Fitting a helical minibinder to a peptidase C39 domain

A surface that mixes charged and nonpolar groups poses a chemical problem for any binder, which must cover the nonpolar side chains without stripping water from charges it cannot pair. The site considered here, on a bacterial peptidase C39 domain-containing protein, is such a surface, and its partner is a helical minibinder of 89 residues. Every structure is computed and every verdict on binding is a prediction from the modeled interface, not a measurement.

The target sequence is: MTQPAADKVRFKFVTQCPRDDGCGVFVLQMLTGKPYDQIAGMIDWGAQTNHYTTWKELRGVLTELGWQTGGLRKAENWGDVCGVAVVHVEGDHFILYDADNAVFYDPGQPDGPDLHSRLVPLNYLAVQSPENGVQVPGPEPGIHAGPDGPRR

The starting binder sequence is: QKRILSEEEIERYIRMLEDAKEFYADYPKENEEEESIEEFVEEFLEDYSDYFSPDMRPIMKQILKRVLSSGSLSREEIKEIIREAFSSQ

Predicted structure:
Amino acid sequence: MTQPAADKVRFKFVTQCPRDDGCGVFVLQMLTGKPYDQIAGMIDWGAQTNHYTTWKELRGVLTELGWQTGGLRKAENWGDVCGVAVVHVEGDHFILYDADNAVFYDPGQPDGPDLHSRLVPLNYLAVQSPENGVQVPGPEPGIHAGPDGPRR
Amino acid sequence: QKRILSEEEIERYIRMLEDAKEFYADYPKENEEEESIEEFVEEFLEDYSDYFSPDMRPIMKQILKRVLSSGSLSREEIKEIIREAFSSQ
Repeated sequence: MTQPAADKVRFKFVTQCPRDDGCGVFVLQMLTGKPYDQIAGMIDWGAQTNHYTTWKELRGVLTELGWQTGGLRKAENWGDVCGVAVVHVEGDHFILYDADNAVFYDPGQPDGPDLHSRLVPLNYLAVQSPENGVQVPGPEPGIHAGPDGPRR
Repeated sequence: QKRILSEEEIERYIRMLEDAKEFYADYPKENEEEESIEEFVEEFLEDYSDYFSPDMRPIMKQILKRVLSSGSLSREEIKEIIREAFSSQ
């Protein structure tokens, strides 16, 4: 376990342990900062009693929360992954990867984020927060209800 | 020869097949539809090979081709395709 420096850790780590399911939901919890139950409540589990997710479900939650997502892409190795990404790895498992800082957030690891991973990536979805694509910090619409709206 | 699938196996196969649909939507389709499906299926099943036992690869290939060729399918329709494929063996 190689702990990253605190200024490289952009997400509050949450482990799924001792659960053996829910990794996709925990990844989205770390990424978005939303509570587990809120994210899980956005998915129709049907008859499933475990919280295993598909890419469609993960992308659907992110889209509903206003996040920008790229296309699903194949990863031959970790160097193929750019930016912040949700990564499907061997073993029916999802992790969060911050390629900008080379920090792995594996909810299956109880010890926290790591600078190294033995996991084998298969495919990934690059993500961007709503703040980068849809909203400008500063005056909120309801606070500054001028004729031109939230523009400053 | 007939195999009774557990609900857990069926659910895992449904997740795999739904992921395949998501990936195929973005897959480059430079060839005829049937040829493009064939290329995609081989690459996809290799990446998802830990979802099924190796002896099931031919039936998974058959199911996946059918699912990708059928357009928009619900989870229940996919489940029925899985059950049909295994019951016909």

In the starting model, binder helix 1 lies across the target's T54, W55, R59 and L72, while helix 2 meets the target's K74, H88 and D92. Each trial modifies the parent sequence, meaning the best design so far, and is compared with it.

The first trial makes E22Y/Y51F, which is predicted to weaken the interaction greatly. In the parent sequence, E22 forms a salt bridge with target R59, and Y51 hydrogen-bonds to target H88 and D92. The variant lacks both the carboxylate and the hydroxyl involved and cannot be placed reliably on the target. Either loss could contribute.

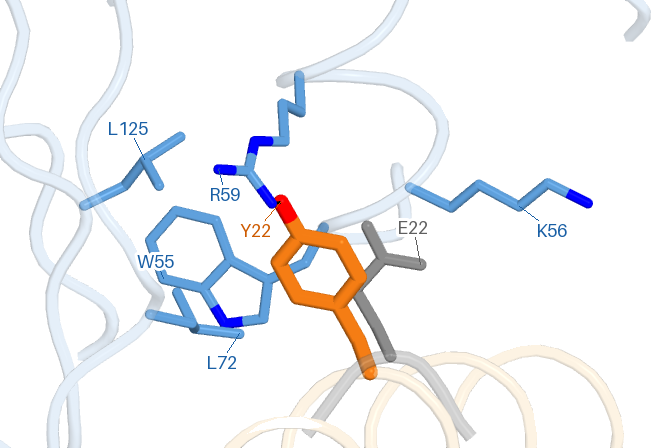
E22Y, with the old side chain in gray, the new one in orange, and target W55, K56, R59 and L72 in blue. Here and below, any dashes link polar atoms that lie close in one sampled model; the text counts only contacts that most of the models share.

With E18D/D26W present, the binder's hold is expected to loosen sharply. Binder E18 originally rests against target T54, and binder D26 pairs with target R59. No dependable binding geometry emerges, perhaps because the shorter aspartate reaches T54 poorly or because a bulky indole cannot replace a charge partner for arginine.

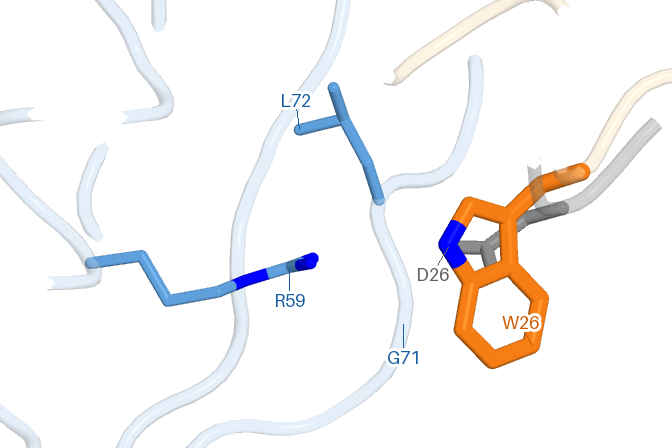
D26W beside target R59, G71 and L72.

The R15F/Y51W substitutions greatly reduce predicted affinity. Binder R15 lies against target Y52 and T54 and forms a salt bridge with target D92, which also accepts a hydrogen bond from binder Y51. Changing both partners of that aspartate may leave it poorly satisfied, although the model is too uncertain to show where the new rings go.

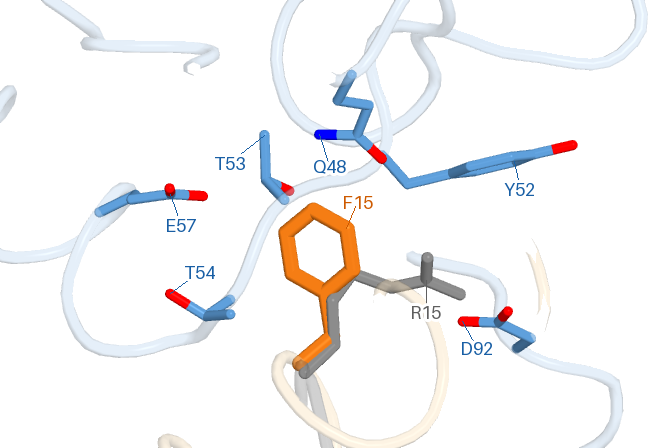
R15F overlaid on the parent pose, near target Y52, T54 and D92.

Applied to the parent sequence, D19E/F23A strongly disfavors modeled binding. Binder D19 hydrogen-bonds to the backbone of target W55, and binder F23 nestles against target W55, L72 and N123. The variant finds no settled position. An extra methylene may spoil the hydrogen-bond geometry, while alanine offers little of the nonpolar surface that the ring supplies.

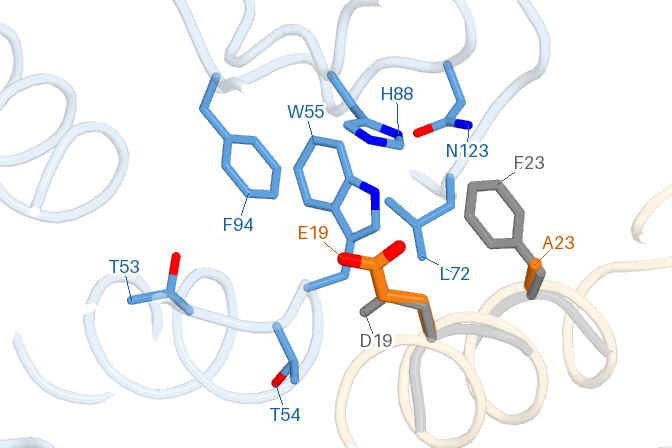
D19E/F23A overlaid on the parent pose, near target T54, W55, L72 and N123.

For R15E/E18Y, the prediction is much worse binding. Both original side chains touch target T54, and neither replacement can be located with confidence. Reversing the charge at binder position 15 would set an acid near target D92, so repulsion is a plausible cause, but its effect cannot be separated from that of the added tyrosine.

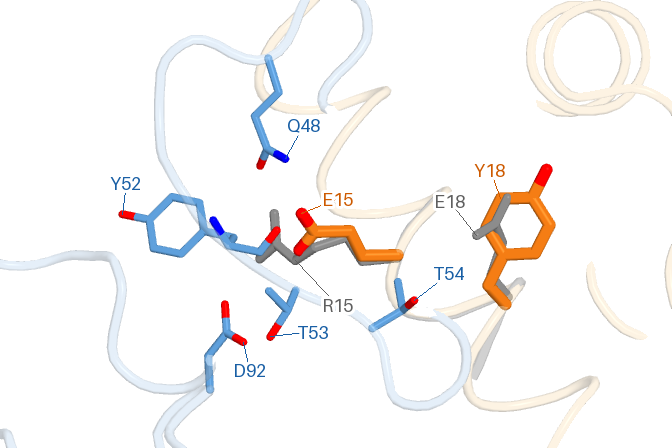
R15E/E18Y overlaid on the parent pose, near target Y52, T54 and D92.

The main point about R15Q/F23E is that it greatly weakens the computed interaction. Glutamine cannot keep the salt bridge to target D92, and glutamate brings a charge to the spot where binder F23 covers target W55 and L72. The complex is poorly defined, and the cost of burying a carboxylate is one reasonable explanation.

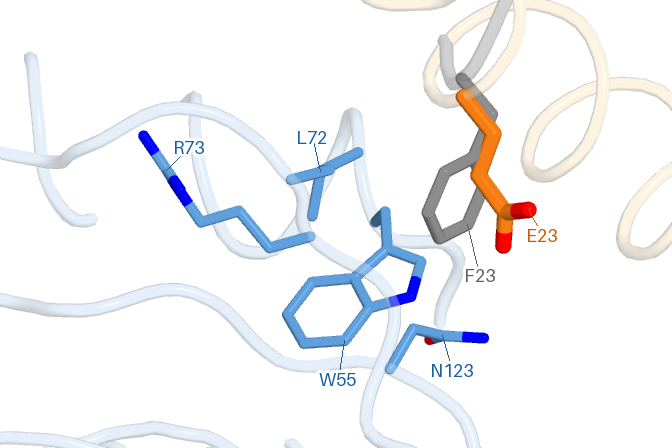
F23E overlaid on the parent pose, near target W55, L72 and N123.

When E11F/F23H is introduced, the predicted hold on the target becomes far looser. Binder E11 only grazes target Q48, whereas F23 sits well within the interface. The smaller, more polar histidine may be a poor match for target W55 and L72, though without a trustworthy placement the new phenylalanine cannot be excluded as a cause.

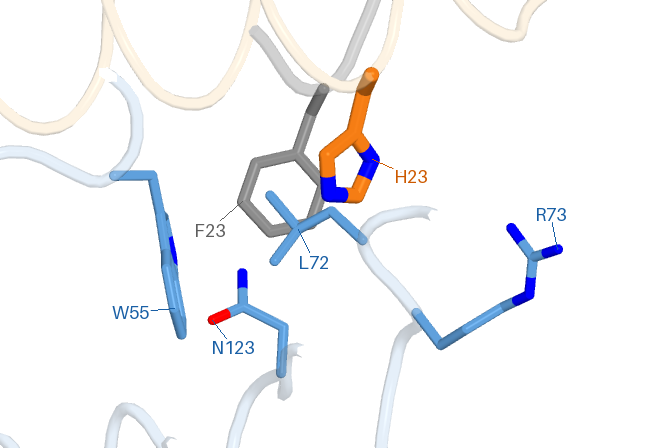
F23H beside target W55, L72 and N123.

The E11S/K21L substitutions greatly enhance predicted affinity. Serine gives up the glancing contact with target Q48, and binder position 21 makes no lasting contact as either lysine or leucine, so the contacts do not explain the gain. An indirect effect on the stability or placement of helix 1 is possible. Both substitutions enter the parent sequence.

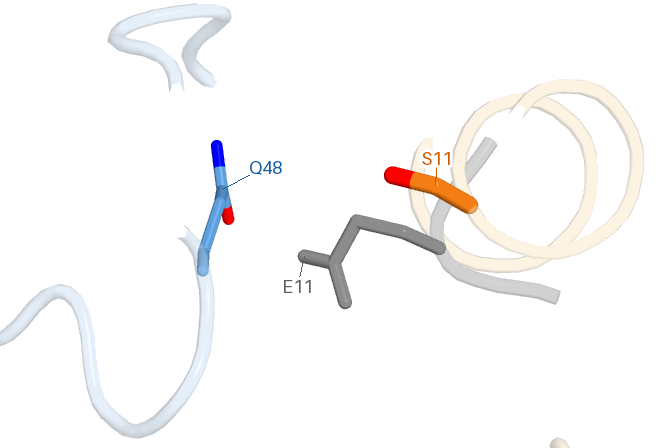
E11S beside target Q48.

Made in this new parent sequence, Y48N/D50S strongly disfavors binding in the model. On helix 2, Y48 leans on target H88, and D50 hydrogen-bonds to the backbone of target G91. The smaller replacements yield no reliable complex, which suggests that at least one of these contacts helps seat the helix.

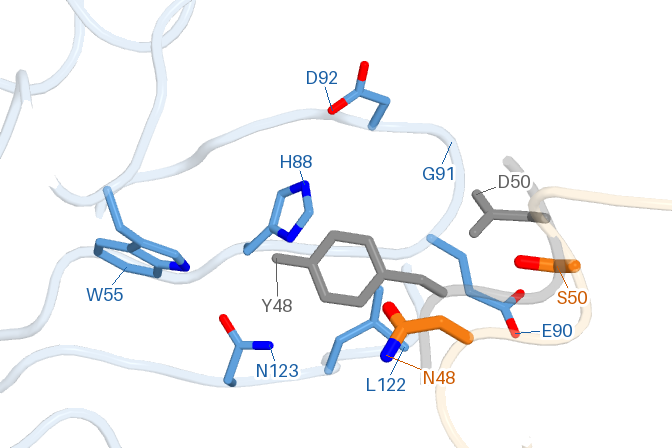
Y48N/D50S beside target H88, G91, L122 and N123.

In short, E32I/D47E is predicted to give much worse binding. Binder position 32 lies in a loop and has no persistent target contact before or after. On helix 2, D47 forms a salt bridge with target K74, whereas E47 merely lies against that lysine. The ion pair may therefore depend on side-chain length, although the loop substitution could also disturb the binder itself.

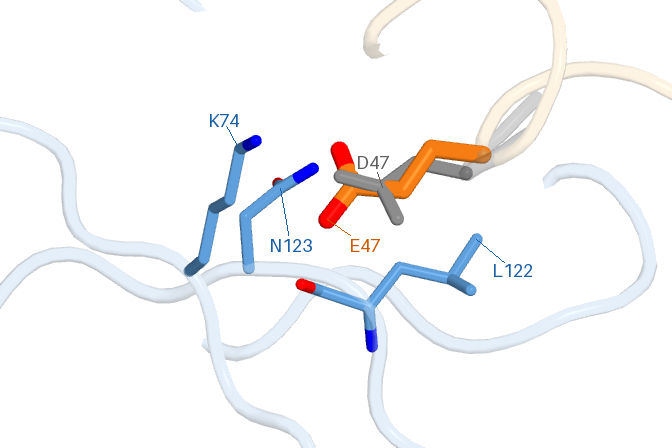
D47E beside target K74, L122 and N123.

What matters about F23V/Y51L is that it strengthens the predicted interaction. Valine keeps the contact with target N123 but loses W55 and L72, while leucine still touches target D92 but gives up the hydrogen bonds of tyrosine and its contact with target H88. Elsewhere, binder E22 now meets target W55, and binder D26 gains contact with target G71 and a hydrogen bond to the backbone of L72. These gains suggest that helix 1 settles differently, enough to offset the further loss of the salt bridge from binder R15 to target D92 and a hydrogen bond from binder R75 to target Q48. The pair is carried forward.

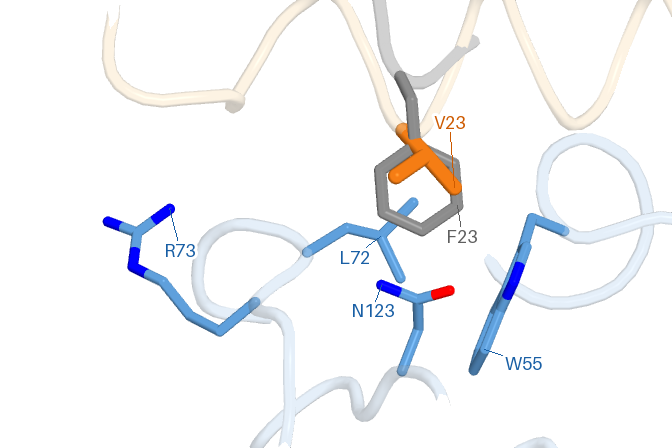
F23V beside target W55, L72 and N123.

With E22D/D26H in place, the binder's hold is expected to loosen considerably. D22 retains the salt bridge to target R59 and the contact with K56, but no longer reaches target W55 or L72. H26 touches and hydrogen-bonds to R59, yet loses the ion pair and the bond to the L72 backbone. The binder also shifts position, suggesting that the original acids together set the register of the helix.

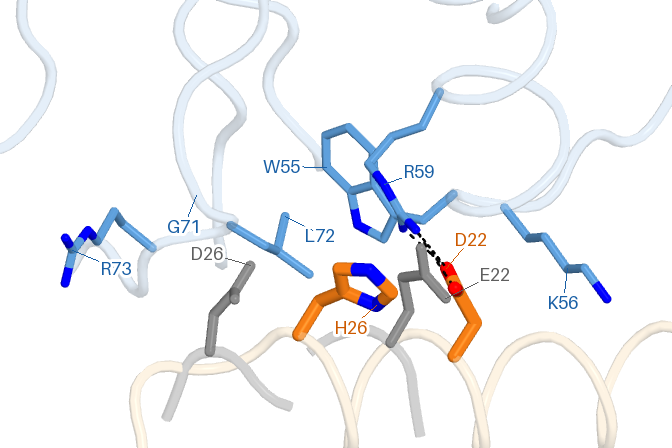
E22D/D26H beside target W55, K56, R59 and L72.

The R15Y/V23I substitutions enhance computed affinity. Binder R15 by now touches only target T54, whereas tyrosine lies against both Y52 and T54. Isoleucine, one carbon larger than valine, recovers contact with target W55 while keeping N123, and binder E18 gains a hydrogen bond to target T54. Fuller packing probably accounts for the gain, and the arginine may be cheap to replace once its salt bridge has gone. Both substitutions join the parent sequence.

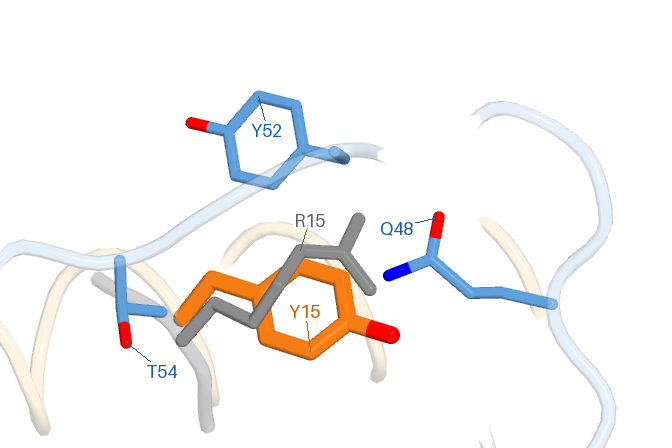
R15Y beside target Q48, Y52 and T54.

Applied to that parent sequence, E22D/D26V is predicted to disfavor binding strongly. It shortens the glutamate that spans target W55, K56 and L72, and removes the carboxylate that links target R59 to the L72 backbone. No credible placement results, plausibly because valine can make neither polar interaction and aspartate has less reach.

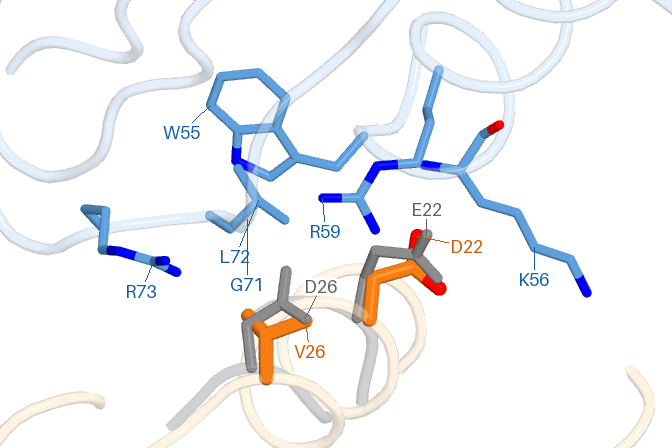
E22D/D26V overlaid on the parent pose, near target W55, R59, G71 and L72.

For E22M/E30Q, the forecast is worse binding. Methionine preserves the contacts with target W55, K56 and L72, but only rests against R59 where glutamate forms a salt bridge. Binder position 30, in a loop, has no stable target contact in either form. The lost charge is the likelier cause, and the retained packing may limit the damage.

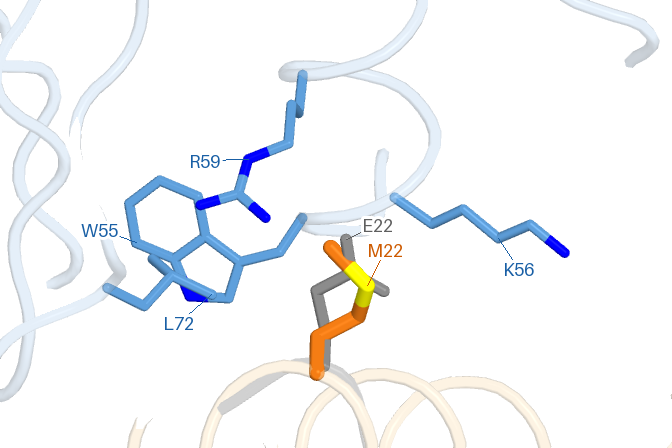
E22M beside target W55, K56, R59 and L72.

The essential result for I23H/L51E is a much weaker modeled interaction. Binder I23 contacts target W55 and N123, and binder L51 lies against target D92. The variant has no well-defined bound arrangement. Histidine may again suit the tryptophan surface poorly, and a glutamate beside D92 would invite repulsion.

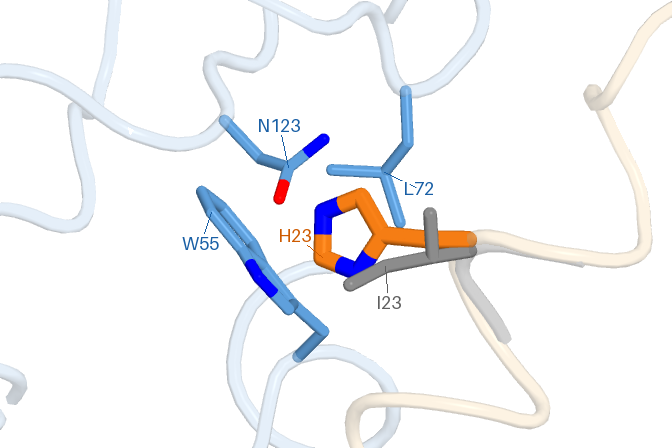
I23H overlaid on the parent pose, near target W55, L72 and N123.

Once E22Y/D26F is present, the predicted hold slackens greatly. Y22 still covers target W55, K56 and L72, but F26 only brushes R59 and L72, and both salt bridges to R59 disappear along with the backbone hydrogen bond. Binder Y15 gains contact with target Q48 and binder I23 trades target N123 for L72, while binder E18 and D47 lose their polar links to target T54 and K74. Aromatic packing apparently cannot repay these losses.

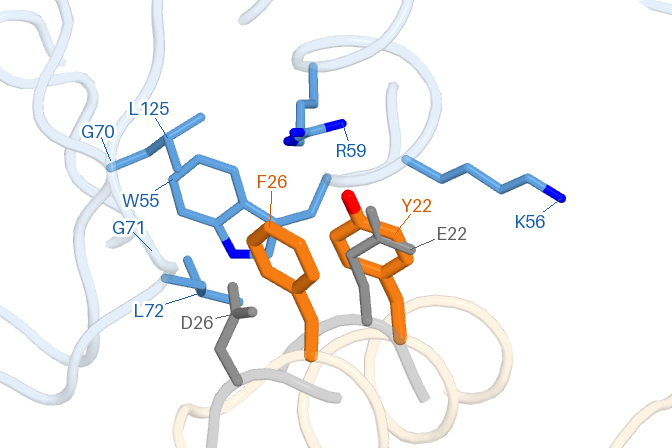
E22Y/D26F beside target W55, K56, R59 and L72.

The D19L/D26Y substitutions sharply reduce expected affinity. Each binder aspartate hydrogen-bonds to the target backbone, D19 at W55 and D26 at L72, and D26 also pairs with target R59. The variant cannot be positioned with any certainty, possibly because the leucine side chain cannot hydrogen-bond and tyrosine is uncharged and too long to mimic aspartate.

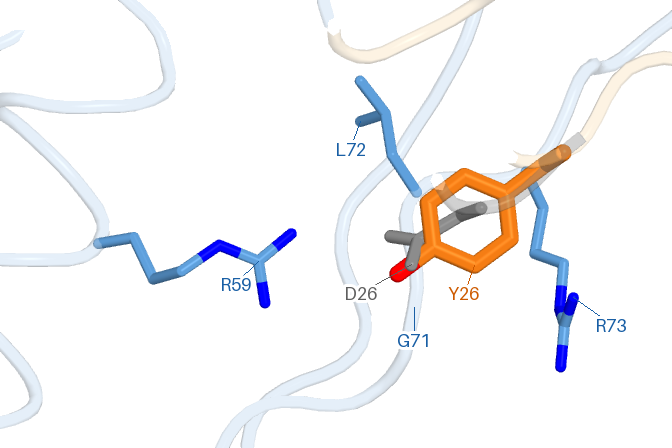
D26Y beside target R59, G71 and L72.

The best design overall is thus the one produced by R15Y/V23I. It differs from the start by E11S/R15Y/K21L/F23I/Y51L, has a confidently modeled interface, and is predicted to bind far better.

Its sequence is: QKRILSEEEISRYIYMLEDALEIYADYPKENEEEESIEEFVEEFLEDYSDLFSPDMRPIMKQILKRVLSSGSLSREEIKEIIREAFSSQ

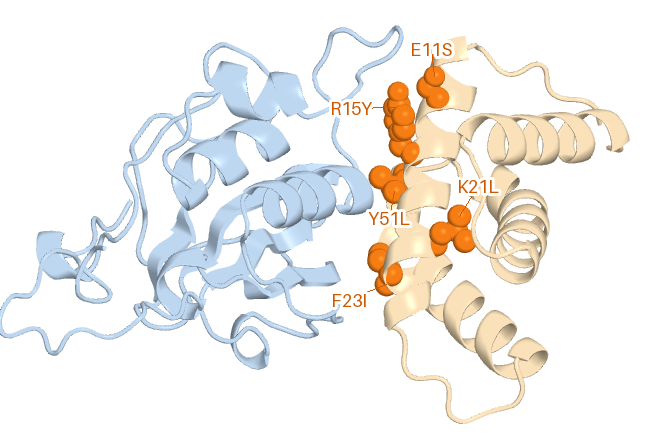
The whole final complex, with the target in pale blue, the binder in pale orange and the side chains that differ from the start as orange spheres.

For this target, the predictions favor a first helix bearing acids of particular lengths: D19 for the backbone of target W55, E22 to span target W55, K56 and L72 while pairing with R59, and D26 to join R59 to the L72 backbone. Around them, they favor a tyrosine at binder position 15 against target Y52 and T54, E18 as a hydrogen-bond partner for T54, and a branched aliphatic residue at position 23 against target W55 and N123. On helix 2, the preferred design pairs E43 and D47 with target K74, sets Y48 against target H88, L122 and N123, and places L51 beside target D92. Binder R75, on helix 4, adds a salt bridge to target E57, and S11 and L21 are favored together despite making no lasting contact.

The predictions disfavor removing or resizing the acids at binder positions 19, 22, 26 and 47, placing alanine or a polar residue at 23, shrinking 48 and 50, and bringing an acid toward target D92 from 15 or 51. Because every trial changes two residues, each of these preferences is an inference from paired substitutions.